Student: The target is tetratricopeptide repeat protein 5 from a flowering plant: MGLALVMHRSLEGPAVFEMLNKALEVARREKRVTEERSIRILIAQMHVAKGELEEALKKFQGLVSDNPRDFRPYLCQGIIYSLLGRNEAAAEQFETYQSLVPDEFPQRIFLDDVVLEAKTKPR

The starting binder is a nanobody: QLQLVESGGGLVQAGGSLRLSCTASGSMGSAGWFRQGPGKEREFVAVIGRNGDRIYYVDSVKGRFTISRDNAKNTLYLQMNSLKSEDTAVYYCAARDRRVISFELYWGKGTRVTVSS

Here is the predicted structure of the unmutated complex.
């Protein structure tokens, strides 16, 4: 299982963005759809880590449009909407996440932990 | 920022037992153990929820390994029984920071477990 659950503080910086954009270009050129999508999610997550919440939302909205069955963008958008104080929008995203995440995905416990913390407000 | 230090690894005979510990510099959210065997990708072993509930294991260790935690000591445990050569790996502790709204997992440097026949 290669799902990396990270809003990557350790992946910050212009050199990391450049590396991911180069990897994205290669994945697109070679039509590696799954790899391309994973890189796009990482790039969007890096925008969240940098505090660029509206830019991150744009990236995740594109990811939803391209594959509405992937739970990852909905989870991330729910967190972003919570950070922006848009609680109704956050709730809609979390509901969609819960409907799509596999029941037999043991690593979901890390994801659900973040959802819980977002719903009970920052401490 | 959260720092994790694993201990308890070593050389053990097949059928033997080891107990791994992971001490955190602060309160952990959900936490778990992963391992990387020679020439293999890192794989999930076990995870436990922030309050000691919601425990999951990979099928290959069910009934042999037990994950637990002591939140007063900021410590995560993995009791490994009936060890097999296939369990030989570097074992990594991973955890969320309990109080941060972030998907970031913090990782220890790993502790090596070698199971000899």
């Amino acid at each position: 299982m290669g799902l990396a659950l990270v809003m990557h503080r350790s992946l910050e910086g212009p050199a990391v963005f450049e590396m991911l954009n180069k990897a994205l270009e290669v994945a697109r050129r070679e039509k590696r759809v799954t790899e391309e999508r994973s890189i796009r999610i990482l790039i969007a997550q890096m925008h969240v880590a940098k505090g660029e919440l509206e830019e991150a939302l744009k990236k995740f909205q594109g990811l939803v449009s391209d594959n509405p069955r992937d739970f990852r963008p909905y989870l991330c958008q729910g967190i972003i909407y919570s950070l922006l104080g848009r609680n109704e929008a956050a709730a809609e995203q979390f509901e969609t996440y819960q409907s799509l995440v596999p029941d037999e995905f043991p690593q979901r416990i890390f994801l659900d932990d973040v959802v819980l913390e977002a719903k009970t407000k920052p401490r | 920022q959260l720092q994790l230090v694993e201990s308890g690894g070593g050389l053990v005979q097949a059928g033997g037992s080891l107990r791994l510990s992971c001490t955190a510099s602060g309160s952990m959210g959900s936490a778990g153990w992963f391992r990387q065997g020679p020439g293999k990708e890192r794989e999930f072993v076990a995870v436990i929820g922030r309050n000691g509930d919601r425990i999951y294991y990979v099928d290959s260790v069910k009934g042999r390994f037990t994950i637990s935690r002591d939140n007063a000591k900021n410590t995560l445990y993995l009791q490994m029984n009936s060890l097999k050569s296939e369990d030989t790996a570097v074992y990594y502790c991973a955890a969320r920071d309990r109080r941060v709204i972030s998907f970031e997992l913090y990782w220890g440097k790993g502790t090596r477990v070698t199971v000899s026949s």

How does it sit, numbering each chain sequentially rather than by an antibody scheme?

Tutor: All the structures and effects here are computed predictions, untested by experiment. Binder Ser30, Phe34, Val47 and Leu105 gather around target Phe110, on a helix. Binder Arg50 and Arg96 form salt bridges to target Asp113, while binder Phe103 lies in a hydrophobic patch that includes target Val6, Leu75 and Val114. This design is our initial baseline.

Student: What does the replacement Arg54Ser do?

Tutor: The mutant is predicted to bind more tightly and becomes the baseline. Arginine pairs with target Asp112 but also sits near the positive target Arg108. Serine gives up both interactions and still touches target Ile109, while binder Ser30 loses a hydrogen bond to that residue's backbone. Relief from repulsion may outweigh the losses.

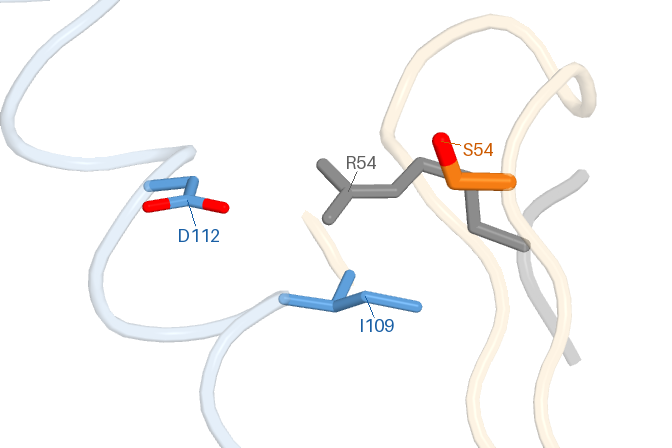
Arg54Ser beside target Ile109 and Asp112, with the old side chain gray, the new one orange and target residues blue. Only one of the repeated predictions is pictured each time, with dashes for its possible hydrogen bonds; only those that persist from model to model count as bonds in the text.

Student: What about Gly32Arg?

Tutor: It is predicted to bind far more weakly, so glycine stays. Gly32 only grazes target Phe110, and with arginine the nanobody cannot be placed reliably. There is probably no room for a long, charged side chain there.

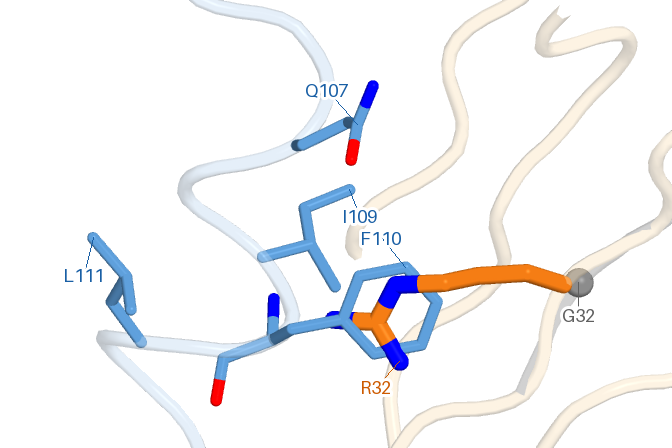
Gly32Arg laid onto the baseline's pose, near target Gln107, Ile109, Phe110 and Leu111.

Student: And Ser54Glu?

Tutor: Predicted binding is about the same, and Ser54 stays. Glutamate keeps the contact with target Ile109 and brings a negative charge near target Asp112 without evident cost. Nearby like charges are therefore not always harmful, so the repulsion argument for Arg54 remains tentative.

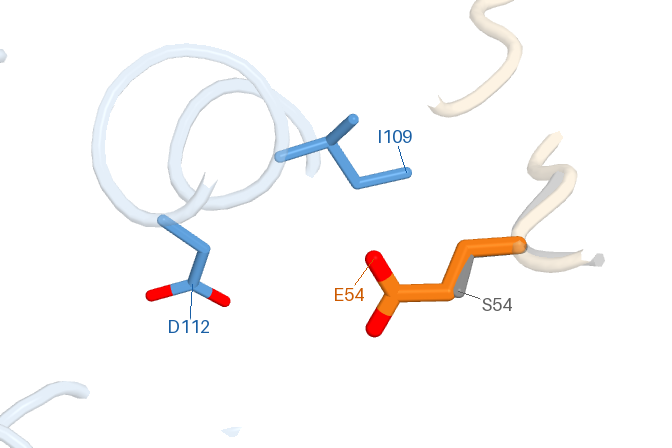
Ser54Glu with target Ile109 and Asp112.

Student: How does Arg50Thr fare?

Tutor: This mutant is predicted to bind much more weakly and is dropped. In the baseline, Arg50 lies against target Asp113 and Leu116 and forms salt bridges to target Asp113 and Glu117. Threonine, short and neutral, cannot supply those bridges, which may be why no dependable binding arrangement emerges.

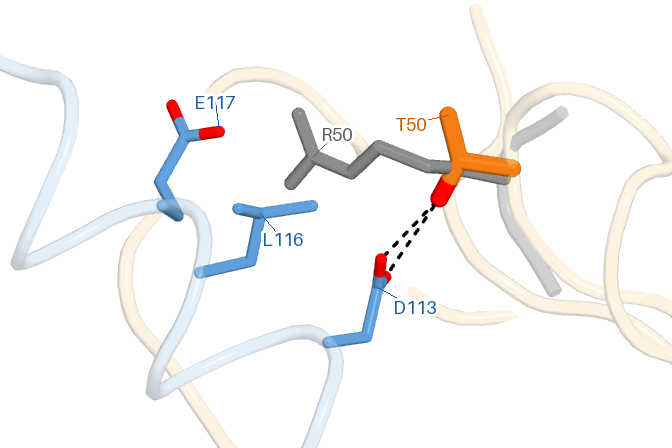
Arg50Thr with target Asp113, Leu116 and Glu117.

Student: What happens with Tyr56Phe?

Tutor: It is predicted to bind about as tightly as the baseline, which keeps tyrosine. Either ring rests on target Pro106, suggesting the hydroxyl adds little. The backbone of binder Arg99 gains a hydrogen bond to target Lys121, with no apparent benefit.

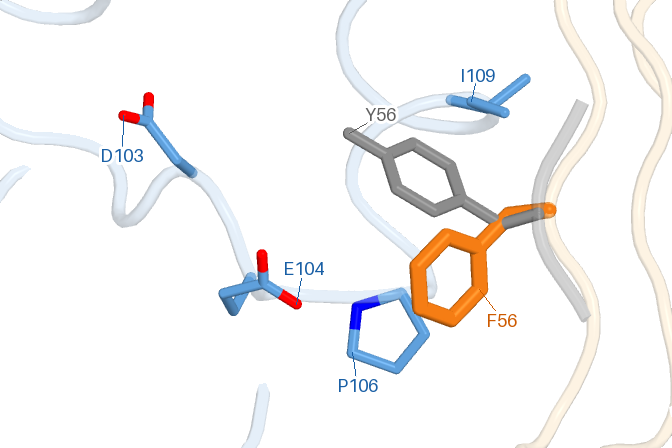
Tyr56Phe with target Asp103, Glu104, Pro106 and Ile109.

Student: And Arg50Ser?

Tutor: The mutant is predicted to bind far more weakly, so Arg50 remains. Its position on the target is uncertain. Like threonine, serine offers a small hydroxyl-bearing side chain where the target's acidic pair seems to need a long, positive one.

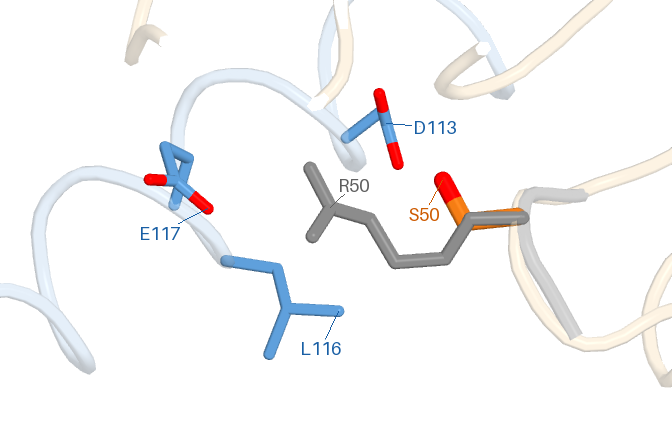
Arg50Ser laid onto the baseline's pose, near target Asp113, Leu116 and Glu117.

Student: What does Tyr56Ile give?

Tutor: No real change in predicted binding, so it is not kept. Isoleucine touches target Ile109 as well as Pro106. Elsewhere, binder Arg99 gains the backbone hydrogen bond to target Lys121, and binder Ile101 loses contact with target Ile79. Position 56 apparently does not require an aromatic ring.

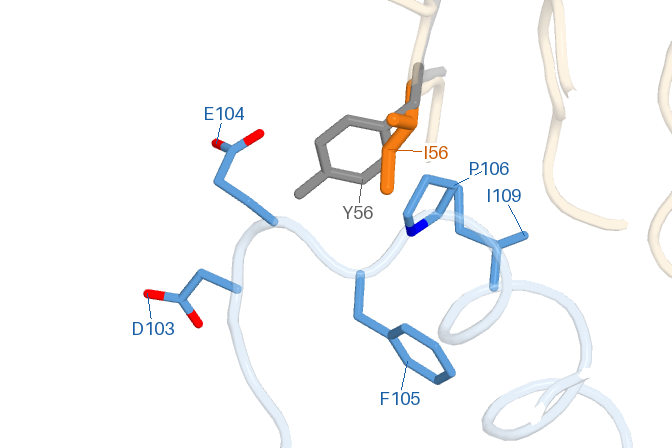
Tyr56Ile with target Asp103, Glu104, Phe105, Pro106 and Ile109.

Student: How about Arg50Lys?

Tutor: It is predicted to bind much more weakly and is set aside. Lysine keeps the positive charge, yet the complex has no trustworthy geometry. Taken with threonine and serine, this suggests charge alone is insufficient. Arginine reaches farther, and its flat guanidinium group can donate hydrogen bonds in several directions, which may let it engage target Asp113 and Glu117 together.

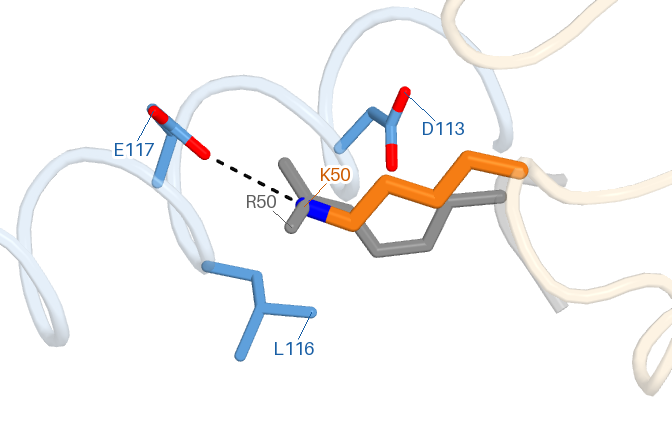
Arg50Lys with target Asp113, Leu116 and Glu117.

Student: What comes of Ser30Ala?

Tutor: This one is predicted to bind more tightly, making Arg54Ser + Ser30Ala the baseline. Both residues sit against target Ile109, Phe110 and Asp113 and hydrogen-bond to Asp113 through their backbone, so the contacts do not explain the gain. Possibly a methyl group suits this largely nonpolar spot better than a hydroxyl, which is costly to bury without a partner.

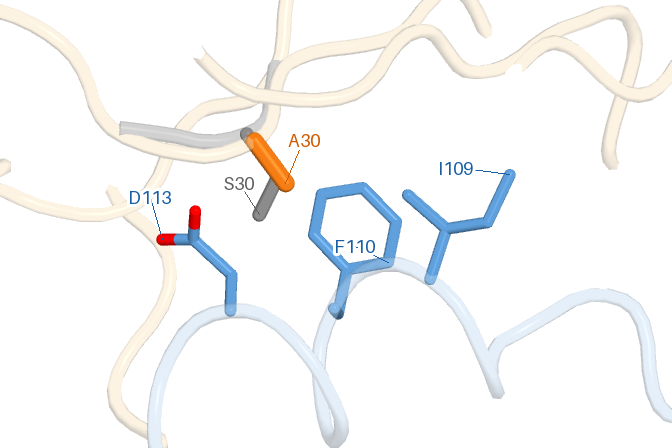
Ser30Ala with target Ile109, Phe110 and Asp113.

Student: And Leu105Val?

Tutor: Predicted binding holds level, and leucine stays. Valine maintains contact with target Phe110 and adds one with target Met7. Either branched hydrophobic side chain seems adequate.

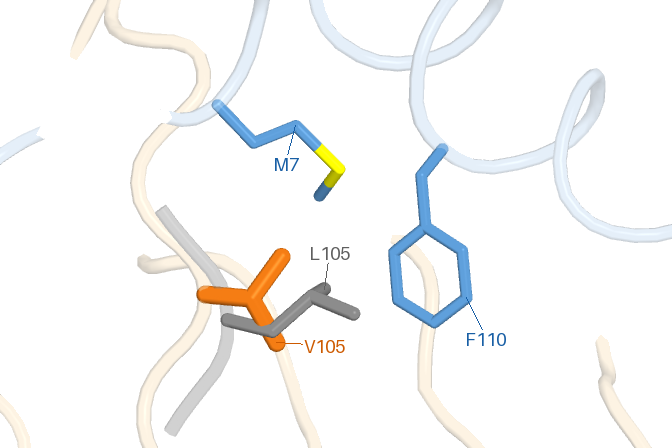
Leu105Val with target Met7 and Phe110.

Student: What does Ile55Leu do?

Tutor: The mutant is predicted to bind much as before, and the baseline stands. Both isomers merely brush target Ile109, so their different branching probably matters little to the interface.

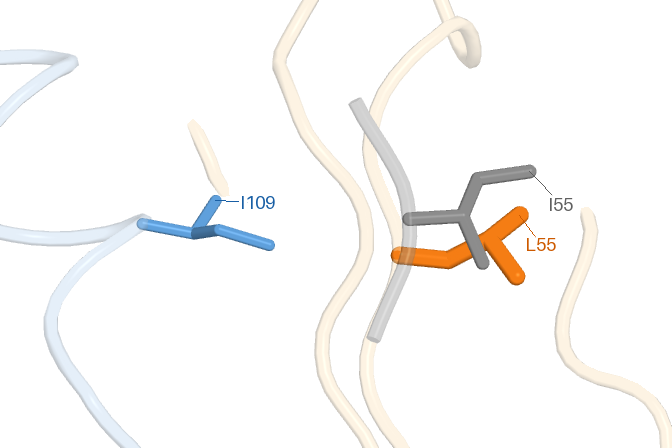
Ile55Leu with target Ile109.

Student: How does Arg99His compare?

Tutor: It is predicted to bind about equally well and is not carried forward. Both residues only skim target Glu117 and Lys121, though binder Phe44 picks up a contact with target Gln107. Unlike binder Arg50, this arginine has no salt bridge to lose, which may explain the tolerance.

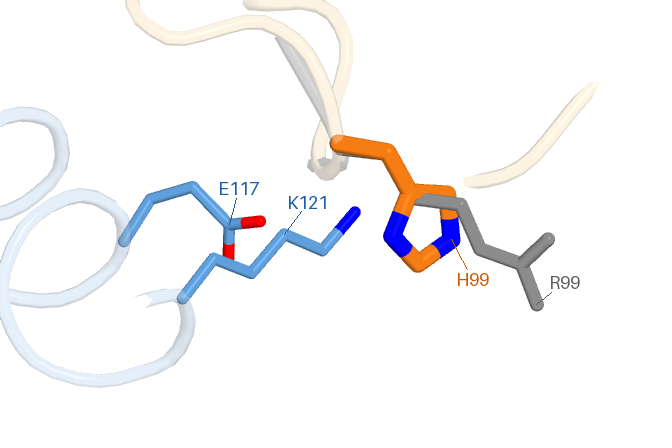
Arg99His with target Glu117 and Lys121.

Student: What about Phe103Leu?

Tutor: The mutant is predicted to bind more tightly, and Leu103 joins the baseline. Just before this replacement, phenylalanine contacts target Val6, Leu75, Leu111 and Val114. Leucine lets go of Leu111, keeps the others and adds target Met7 and Ile79. Its smaller, more flexible side chain may fit better between these helices. Shifts elsewhere could contribute too: binder Phe44 meets target Gln107 and binder Ile101 meets target Ser82, while binder Arg96 loses touch with target Phe110.

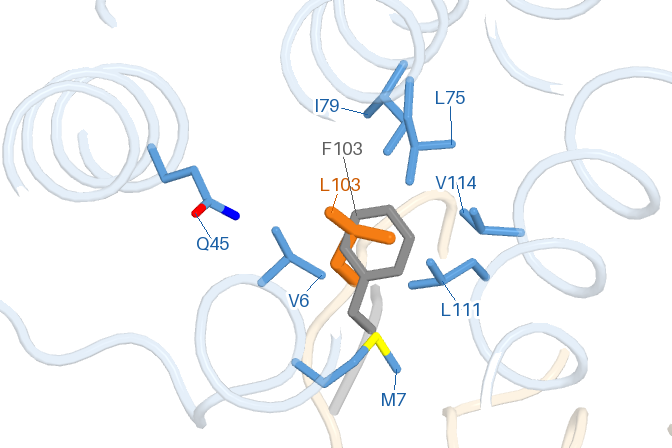
Phe103Leu among target Val6, Met7, Gln45, Leu75, Ile79, Leu111 and Val114.

Student: And Asp97Phe?

Tutor: Predicted binding is essentially unchanged, so aspartate stays. Neither residue makes lasting contact with the target, which is probably why such a large chemical change has so little effect.

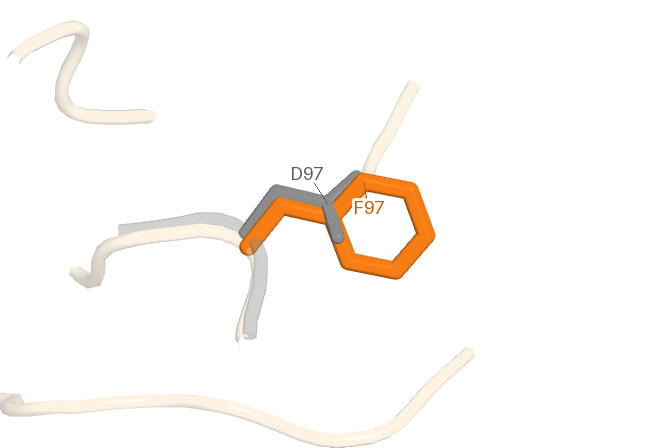
Asp97Phe, with no target residue close enough to draw.

Student: What happens with Ala31Met?

Tutor: It is predicted to bind on a par with the baseline, which retains alanine. Despite its length, methionine is likewise only at the fringe of target Phe110. Binder Tyr56 now touches target Glu104 and hydrogen-bonds to its backbone, without a discernible advantage.

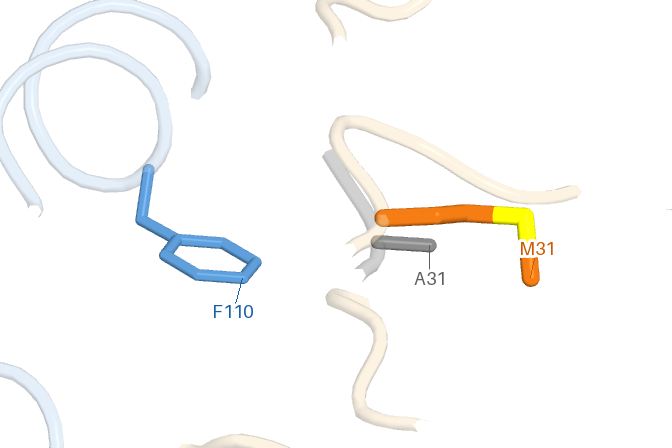
Ala31Met with target Phe110.

Student: How does Glu104Asp in the binder fare?

Tutor: Binding is predicted to stay about the same, and glutamate is retained. Glutamate forms a salt bridge with target Arg9, whereas the shorter aspartate makes only glancing contact with target Val6, His8 and Arg9. That bridge therefore seems to contribute little.

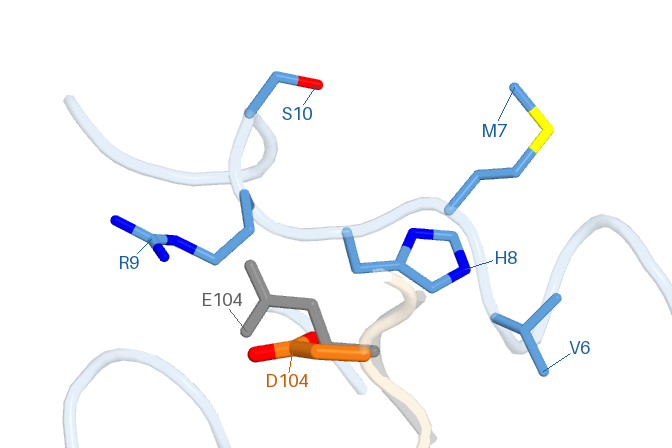
Glu104Asp with target Val6, Met7, His8, Arg9 and Ser10.

Student: Which design ranks best overall?

Tutor: Ser30Ala + Arg54Ser + Phe103Leu, which is predicted to bind far more tightly than the start, with a confidently modelled interface. Its sequence is: QLQLVESGGGLVQAGGSLRLSCTASGSMGAAGWFRQGPGKEREFVAVIGRNGDSIYYVDSVKGRFTISRDNAKNTLYLQMNSLKSEDTAVYYCAARDRRVISLELYWGKGTRVTVSS

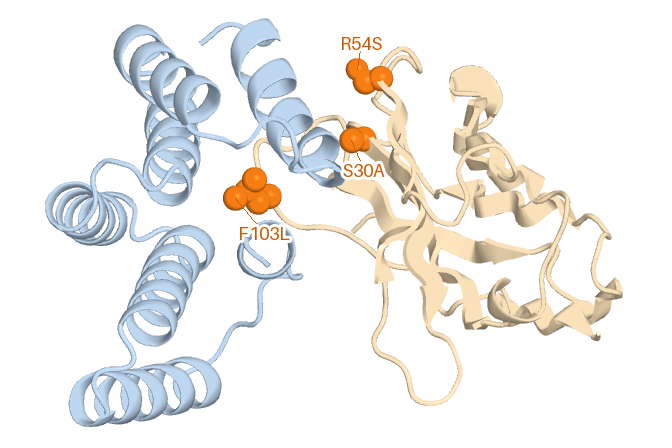
The whole final complex, with the target pale blue, the binder pale orange and the side chains of Ala30, Ser54 and Leu103 as orange spheres.

Student: So what does this target want from a binder?

Tutor: The predictions favor arginine at binder position 50, facing target Asp113 and Glu117. They also favor nonpolar side chains of the right size: alanine at 30 against target Ile109 and Phe110, and leucine at 103 in the patch around target Leu75 and Val114. Binder Phe34, Phe44, Val47, Arg96 and Ile101 fill out the interface, though no mutant tests them.

At binder position 54, serine or glutamate is preferred to arginine. Positions 56 and 105 accept the other hydrophobic residues tried, and the replacements at 31, 55, 97, 99 and 104 make little difference. Above all, the predictions argue against putting arginine in place of binder Gly32, or exchanging binder Arg50, even for lysine.